Mutating a minibinder against a bacterial glutaredoxin

The binder covered a surface of bacterial glutaredoxin made up of an exposed phenylalanine, a loop bearing tryptophan and proline, the start of a helix, and a cluster of basic side chains.

Target sequence: MDAQEQIREQITQSPVVLYMKGSPAMPQCGFSSTAVQLLRACGVREFVSVNVLESPEIRQGIKDFSNWPTIPQLYVKGEFVGGCDIMREMYASGELQQLLGGLGPN

Starting binder, 80 residues: GLSPAERRRRMRRLARRVVEIVRRGNLSRRDRREIRALLREIERLGGMSPYEAVEYVSDEDDDLTPEEIEELLEIAMAYP

Folding the sequences together gives this model.
């Protein structure tokens, strides 16, 4: 299965998809942990996460897909939003809260 | 200028140098200045914020400790 094809399927199956190191219950990097905390602070209680440490193909594939070289990566309604720093900036401005408002339970 | 492939190679080399220095521990003022210069070059080449440059370095080496990452963040973000 082609990594790009798998990624396209993953990002369309939930309104919120986070590519991260580890899982939401046990993040394996402080940047991934911060991304999870930001989603929760925006009221997103459930989202799909993809642990890139389990698949080198997806880890490289998601960087190629977004043309962005770092983990974590947030996707909302199938569109790349940004990594940890962009999420932090959007949270500080209120933009992340507005983008994610009402998405988590559905 | 550099091709995209050459830029990526240079960025990876810079990141590895950062990891090499920070892993030594007990960083001198000279070490911190060297790391800062390397991070600034990563920022420039990658079009990245200081925070994002540290994200980039941490992705090059999964074995960086939380303490090492925090020290890199302090160095990267210490001077506005």
């Amino acid at each position: 299965m082609d990594a790009q094809e798998q990624i396209r399927e993953q990002i369309t199956q939930s309104p919120v998809v986070l590519y991260m190191k580890g899982s939401p219950a046990m993040p394996q990097c402080g940047f991934s942990s911060t991304a999870v905390q930001l989603l929760r602070a925006c009221g997103v209680r459930e989202f799909v996460s993809v642990n890139v440490l389990e698949s080198p193909e997806i880890r490289q594939g998601i960087k190629d897909f977004s043309n962005w070289p770092t983990i974590p990566q947030l996707y909302v309604k199938g569109e790349f939003v940004g990594g940890c720093d962009i999420m932090r900036e959007m949270y500080a401005s209120g933009e992340l809260q507005q983008l994610l408002g009402g998405l988590g339970p559905n | 200028g550099l091709s995209p492939a050459e830029r990526r190679r240079r960025m990876r080399r810079l990141a590895r140098r950062v990891v090499e220095i920070v892993r030594r521990g007990n960083l001198s003022r000279r070490d911190r200045r060297e790391i800062r210069a390397l991070l600034r070059e990563i920022e420039r080449l990658g079009g990245m914020s200081p925070y994002e440059a540290v994200e980039y370095v941490s992705d090059e080496d999964d074995d960086l400790t939380p303490e090492e990452i925090e020290e890199l963040l302090e160095i990267a973000m210490a001077y506005p």

The binder's third helix lay across target Phe31, the Trp68–Pro72 loop and the helix beginning at Cys84 and Asp85. Acidic binder residues met target Lys21, Arg59 and Lys63, while the binder's fourth helix also reached Phe31. No experiments stand behind the structures or outcomes described here; all are computed predictions. Each variant was made from, and compared with, the best design so far, called the incumbent.

1. E55F replaced a third-helix glutamate that rested against target Phe31, Thr70 and Cys84 and hydrogen-bonded to the backbone of Cys84 and Asp85. Following this mutation, predicted binding was greatly reduced. The variant could not be placed reliably on the target. A carboxylate suits the exposed backbone NH groups at the start of a helix, and phenylalanine probably left them without a partner.

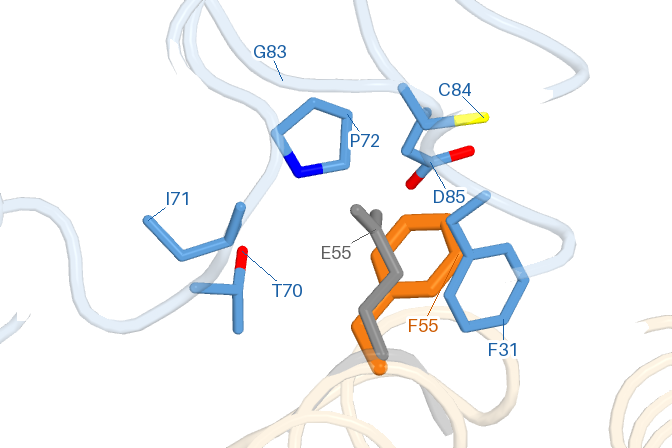
E55F, with the old side chain in gray, the new one in orange, and target residues including Phe31, Thr70, Cys84 and Asp85 in blue. Each close-up shows one of several predicted models, with close polar atoms joined by dashes; the text counts only contacts that most of the models share.

2. Y51D changed the third-helix tyrosine that lay against target Phe31, Cys84, Asp85 and Arg88. The mutation was predicted to impair binding severely, and no dependable bound arrangement emerged. Loss of the broad aromatic surface was the likely cause, perhaps compounded by a new negative charge near target Asp85.

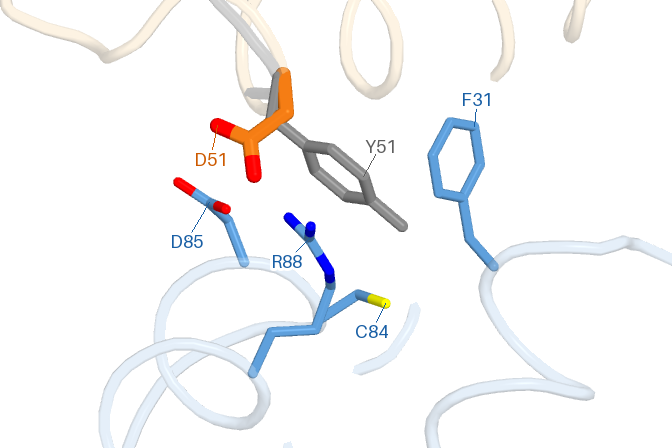
Y51D laid onto the incumbent's pose, beside target Phe31, Cys84, Asp85 and Arg88.

3. L2F, E43A and Y51A were made together. Binder Leu2, in the opening loop, and Glu43, in the second helix, had no lasting target contact, whereas Tyr51 touched target Phe31, Cys84, Asp85 and Arg88. In the model, these mutations rendered the binder far less sticky toward the target, with no well-defined docking position. Removal of the tyrosine ring would fit both this result and variant 2, although the other mutations could have contributed.

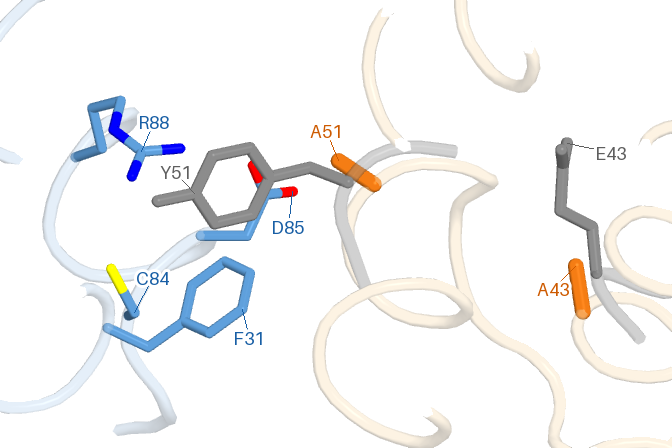
Y51A and E43A, with target Phe31, Cys84, Asp85 and Arg88.

4. Through I69A, the binder lost most of a fourth-helix side chain that leaned on target Phe31. Its predicted affinity fell sharply. Ala69 made no persistent contact with the target. A methyl group was apparently too short to reach the ring, and it may also have given less support to the packing between the binder's helices.

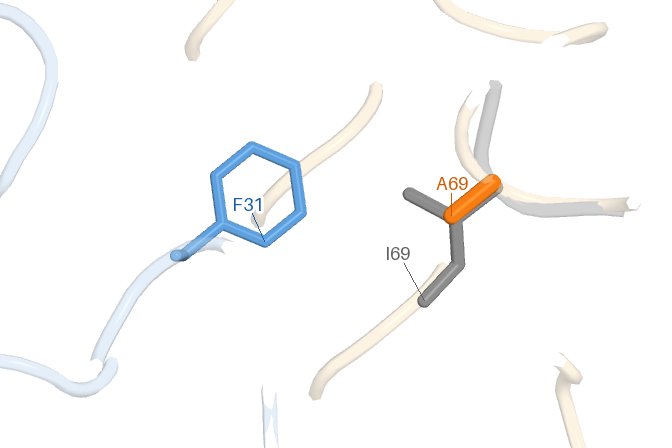
I69A and target Phe31.

5. D59E lengthened a third-helix residue that formed salt bridges with target Lys21, Arg59 and Lys63, and whose backbone hydrogen-bonded to target Arg59. Following this mutation, predicted binding was greatly enhanced, and the variant became the incumbent. Binder Glu59 kept the salt bridges, lost the backbone hydrogen bond and now nestled against target Lys63. The extra methylene probably let the carboxylate reach the basic cluster more comfortably while adding some packing. D59E was carried forward.

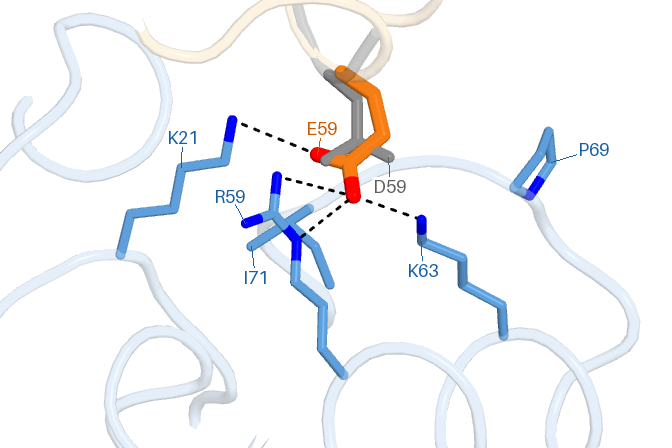
D59E among target Lys21, Arg59, Lys63, Pro69 and Ile71.

6. Y51D, E55M and S58M altered third-helix residues that all touched target Phe31. Binder Tyr51 also met target Cys84, Asp85 and Arg88, while Glu55 met Thr70 and Cys84 and hydrogen-bonded to the Asp85 backbone. The combination was predicted to impair binding badly, and it gave no trustworthy complex. Y51D had been damaging alone, and methionine could not stand in for a carboxylate, so little could be learned about S58M.

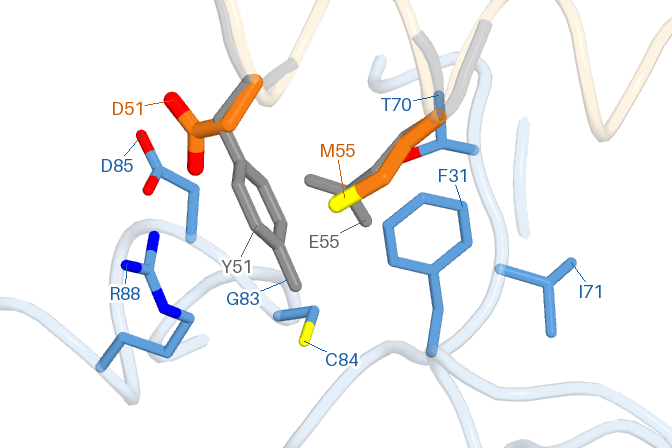
E55M and Y51D laid onto the incumbent's pose, near target Phe31, Thr70, Cys84, Asp85 and Arg88.

7. M48W, E55Q and Y56E changed the binder face next to the target loop. Binder Met48, itself in a loop, had touched target Trp68 and Pro69, Tyr56 had covered Pro69 and Thr70, and Glu55 had reached Phe31, Thr70, Cys84 and the Asp85 backbone. As modelled, the mutations left the binder much less sticky, and its placement became uncertain. Added bulk at position 48, lost charge at 55 and a charge in place of the ring at 56 were all plausible causes.

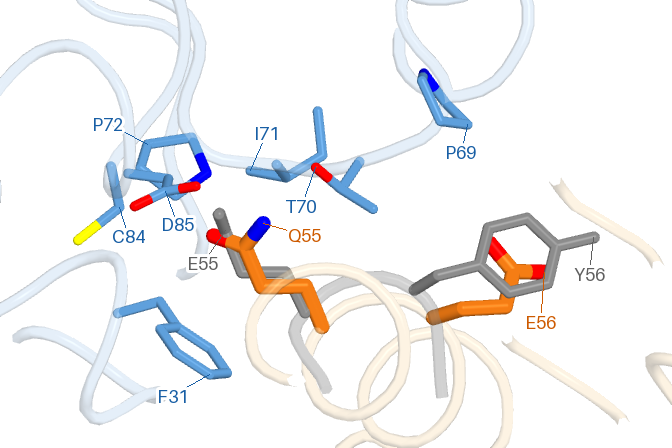
E55Q and Y56E, with target Phe31, Pro69, Thr70, Cys84 and Asp85.

8. The binder was modified through A5E, at a first-helix position with no regular target contact. Its predicted affinity held about steady, and the mutation was not kept. Glu5 stayed clear of the target too, which probably explained why the added charge was tolerated.

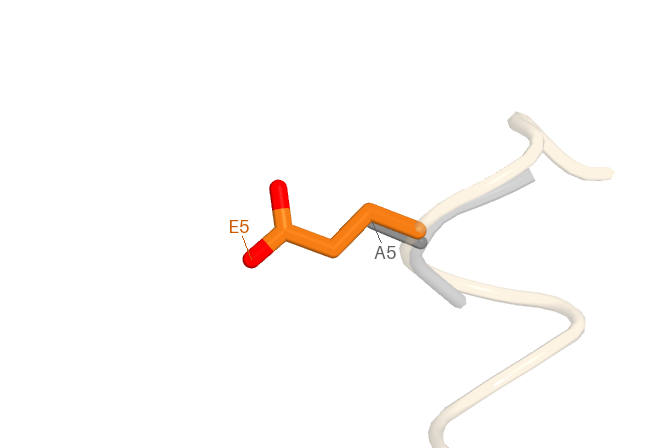
A5E, with no target residue near enough to be drawn.

9. E52M, V54F and E59W all fell in the third helix. Binder Glu52 had touched target Trp68 and the like-charged Asp85, Val54 had grazed Phe31, and Glu59 had paired with the basic cluster. Following these mutations, computed binding was greatly reduced, and no convincing complex formed. Any relief of repulsion near target Asp85 was presumably outweighed by the lost salt bridges or by crowding from the new rings.

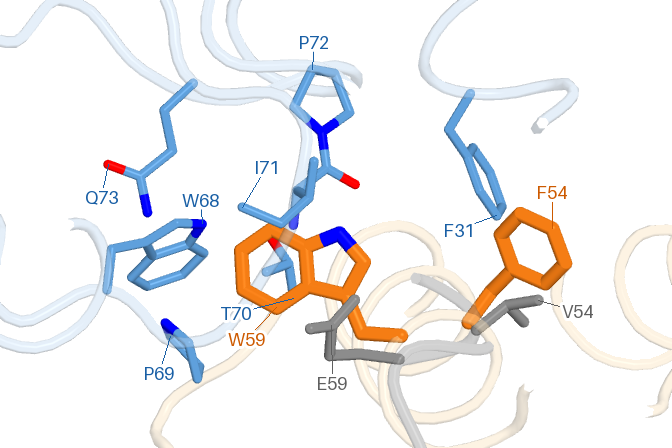
E59W and V54F laid onto the incumbent's pose, with target Phe31 and Trp68 through Gln73.

10. S49F, E59P and L73I were combined. Binder Ser49, in a loop, had hydrogen-bonded to target Asp85, Glu59 had bridged to the basic cluster, and fourth-helix Leu73 had rested on target Phe31. Together they were predicted to impair binding heavily. The bound position was unresolved. Proline removed the charge and may have distorted the third helix, while phenylalanine lacked the serine hydroxyl, but their effects could not be separated from that of L73I.

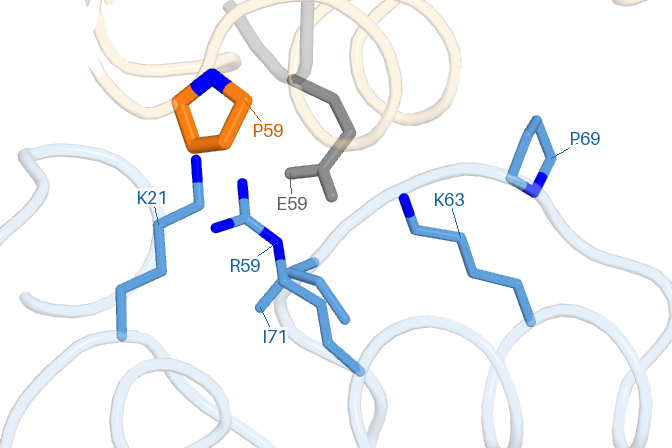
E59P laid onto the incumbent's pose, near target Lys21, Arg59 and Lys63.

11. I69L exchanged the fourth-helix isoleucine on target Phe31 for its isomer. In the prediction, this rendered the binder about as sticky as before, and the incumbent stayed. Leu69 brushed target Cys29 and Phe31, and the backbone of binder Ser58 gained a hydrogen bond to target Lys21. Set beside I69A, this suggested that hydrophobic bulk mattered more here than the exact branching.

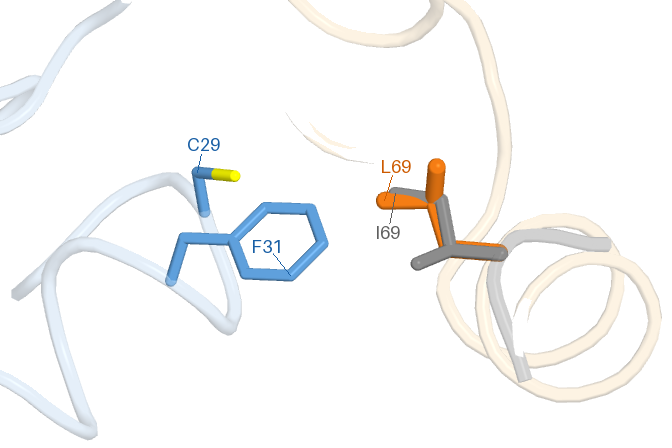
I69L with target Cys29 and Phe31.

12. The binder was modified through V19A, E59N and Y79S. Its first-helix Val19 and terminal-loop Tyr79 had no stable target contact, while Glu59 formed salt bridges with target Lys21, Arg59 and Lys63. Predicted affinity fell steeply. Asn59 lay against target Thr70 and Ile71, hydrogen-bonded to the Ile71 backbone and used its own backbone to bond to target Arg59. The salt bridges were gone, and binder Glu55 lost its hold on target Cys84 and Asp85. Neutral contacts seemed a poor substitute for charge pairing, although V19A and Y79S might also have unsettled the fold.

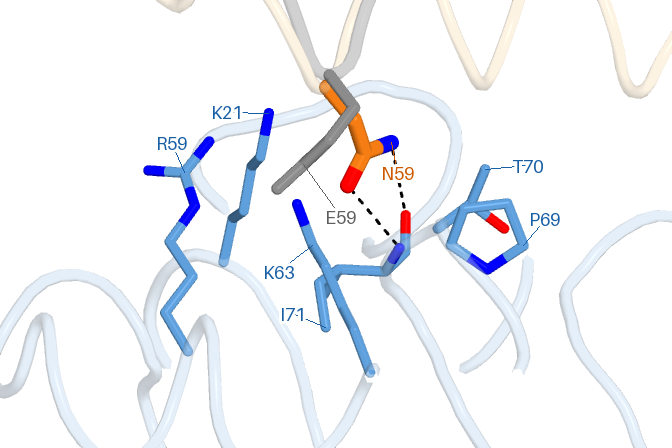
E59N with target Lys21, Arg59, Lys63, Thr70 and Ile71.

13. A5E, E59D and I75L returned aspartate to the position facing the target's basic cluster and changed first- and fourth-helix residues that had no lasting target contact. Following these mutations, predicted binding was reduced. Binder Asp59 retained the salt bridges and regained its backbone hydrogen bond to target Arg59, but no longer packed against Lys63. This agreed with the preference for the longer acid in variant 5, though a contribution from the accompanying mutations could not be excluded.

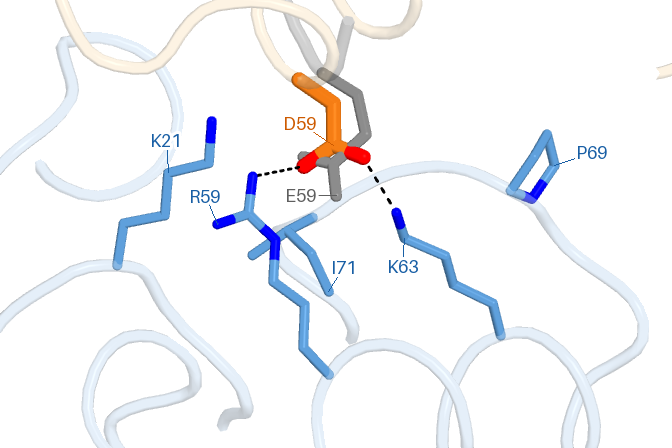
E59D facing target Lys21, Arg59 and Lys63.

14. Y56N, E59R and L73V changed binder residues that had met, respectively, target Pro69 and Thr70, the basic cluster, and Phe31. The set was predicted to impair binding greatly, and no reliable interface remained to inspect. Arginine was probably repelled by the target's positive charges, and the smaller side chains at positions 56 and 73 offered less surface for packing.

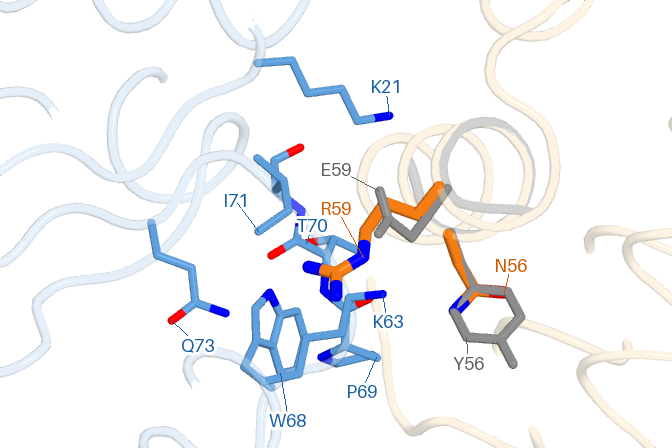
E59R and Y56N laid onto the incumbent's pose, near target Lys21, Lys63, Trp68, Pro69 and Thr70.

15. E55L replaced the binder glutamate that touched target Phe31, Thr70 and Cys84 and hydrogen-bonded to the Asp85 backbone. In the model, it rendered the binder far less sticky. Leu55 kept the same packing partners but lacked the hydrogen bond. Elsewhere, binder Met48 slipped off target Pro69, and the Glu59 backbone gained a hydrogen bond to target Arg59. Because local packing survived, this was the clearest sign that position 55 depended on its carboxylate.

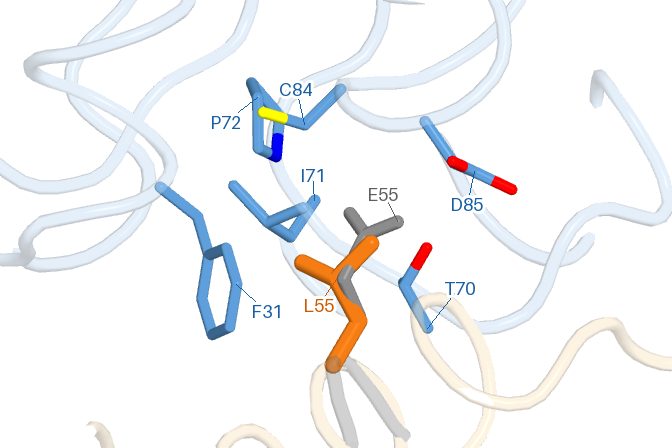
E55L with target Phe31, Thr70, Cys84 and Asp85.

16. The binder was modified through E55K, Y56A and D62R. Its Glu55 had bonded to the target Asp85 backbone, Tyr56 had lain on target Pro69 and Thr70, and Asp62, in the loop after the third helix, had formed salt bridges with target Lys21 and Arg59. Computed affinity dropped a long way, with no credible binding geometry. Both charge reversals put positive groups where the target appeared to prefer acids, and alanine removed a ring, so no single cause could be assigned.

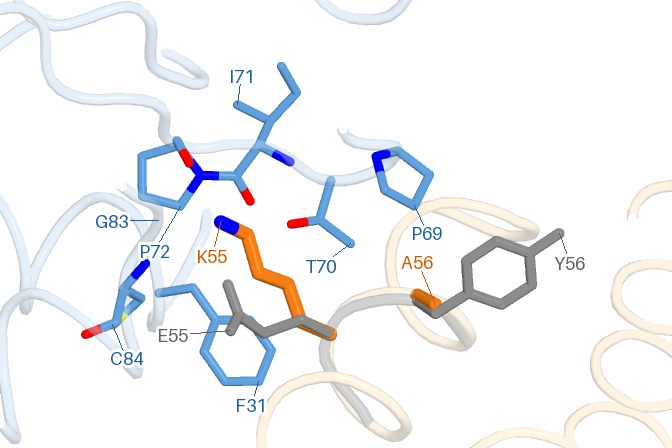
E55K and Y56A laid onto the incumbent's pose, with target Phe31, Pro69, Thr70 and Cys84.

17. A5E, S58A and E74R were made together. Binder Ser58, in the third helix, had touched target Phe31, while Ala5 and fourth-helix Glu74 had no persistent target contact. Following these mutations, predicted binding was enhanced, and all three were kept in the new incumbent. Ala58 still met target Phe31, and its backbone hydrogen-bonded to target Lys21; Glu5 and Arg74 stayed off the interface. Alanine favors helices and may have suited the ring better than serine, but S58A was never tested alone, and the same hydrogen bond had appeared in variant 11 without a gain. A5E alone had been neutral, and E74R could have acted indirectly.

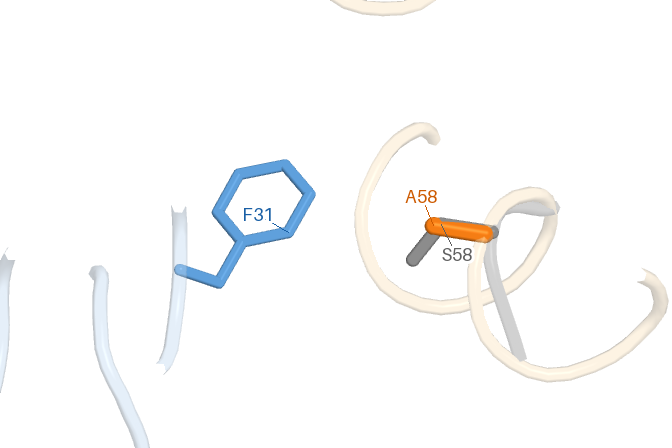
S58A beside target Phe31.

Variant 17 was the best design overall, carrying A5E, S58A, D59E and E74R. It was predicted to bind far better than the starting design, and its interface was modelled with confidence.

Final binder: GLSPEERRRRMRRLARRVVEIVRRGNLSRRDRREIRALLREIERLGGMSPYEAVEYVAEEDDDLTPEEIEELLRIAMAYP

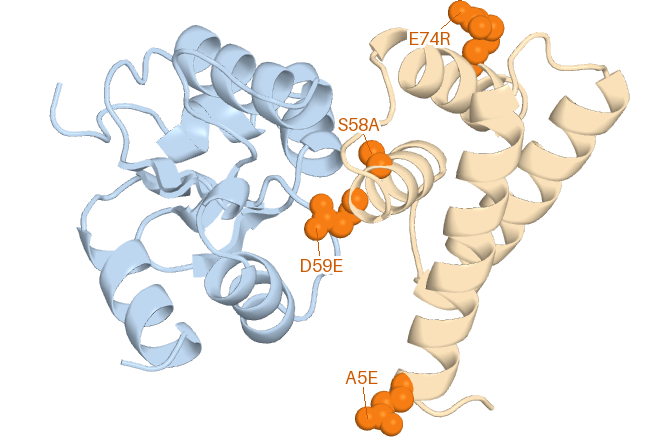
The whole final complex, with the target in pale blue, the binder in pale orange, and side chains that differ from the start as orange spheres.

Against this glutaredoxin, the predictions favored acidic side chains at two sites. Binder Glu55 hydrogen-bonded to the backbone at target Cys84 and Asp85, a role that hydrophobic replacements could not fill. At the cluster of target Lys21, Arg59 and Lys63, they preferred glutamate to aspartate at binder position 59, with Asp62 alongside.

Around target Phe31, they favored the aromatic binder Tyr51 and a large aliphatic residue at position 69, either isoleucine or leucine. Binder Val54, Leu73 and a small residue at 58 completed that patch. Binder Met48, Glu52 and Tyr56 covered the target loop from Trp68 to Thr70, and Ser49 hydrogen-bonded to target Asp85. These supporting positions, like Asp62, were only changed in combination, so their individual needs remained less certain.

The predictions argued against removing or reversing the negative charge at binder positions 55 and 59, removing the ring at 51, and shrinking the side chain at 69. Every variant that changed several interface residues at once was predicted to bind far worse, whereas both improvements involved only a conservative change at the interface.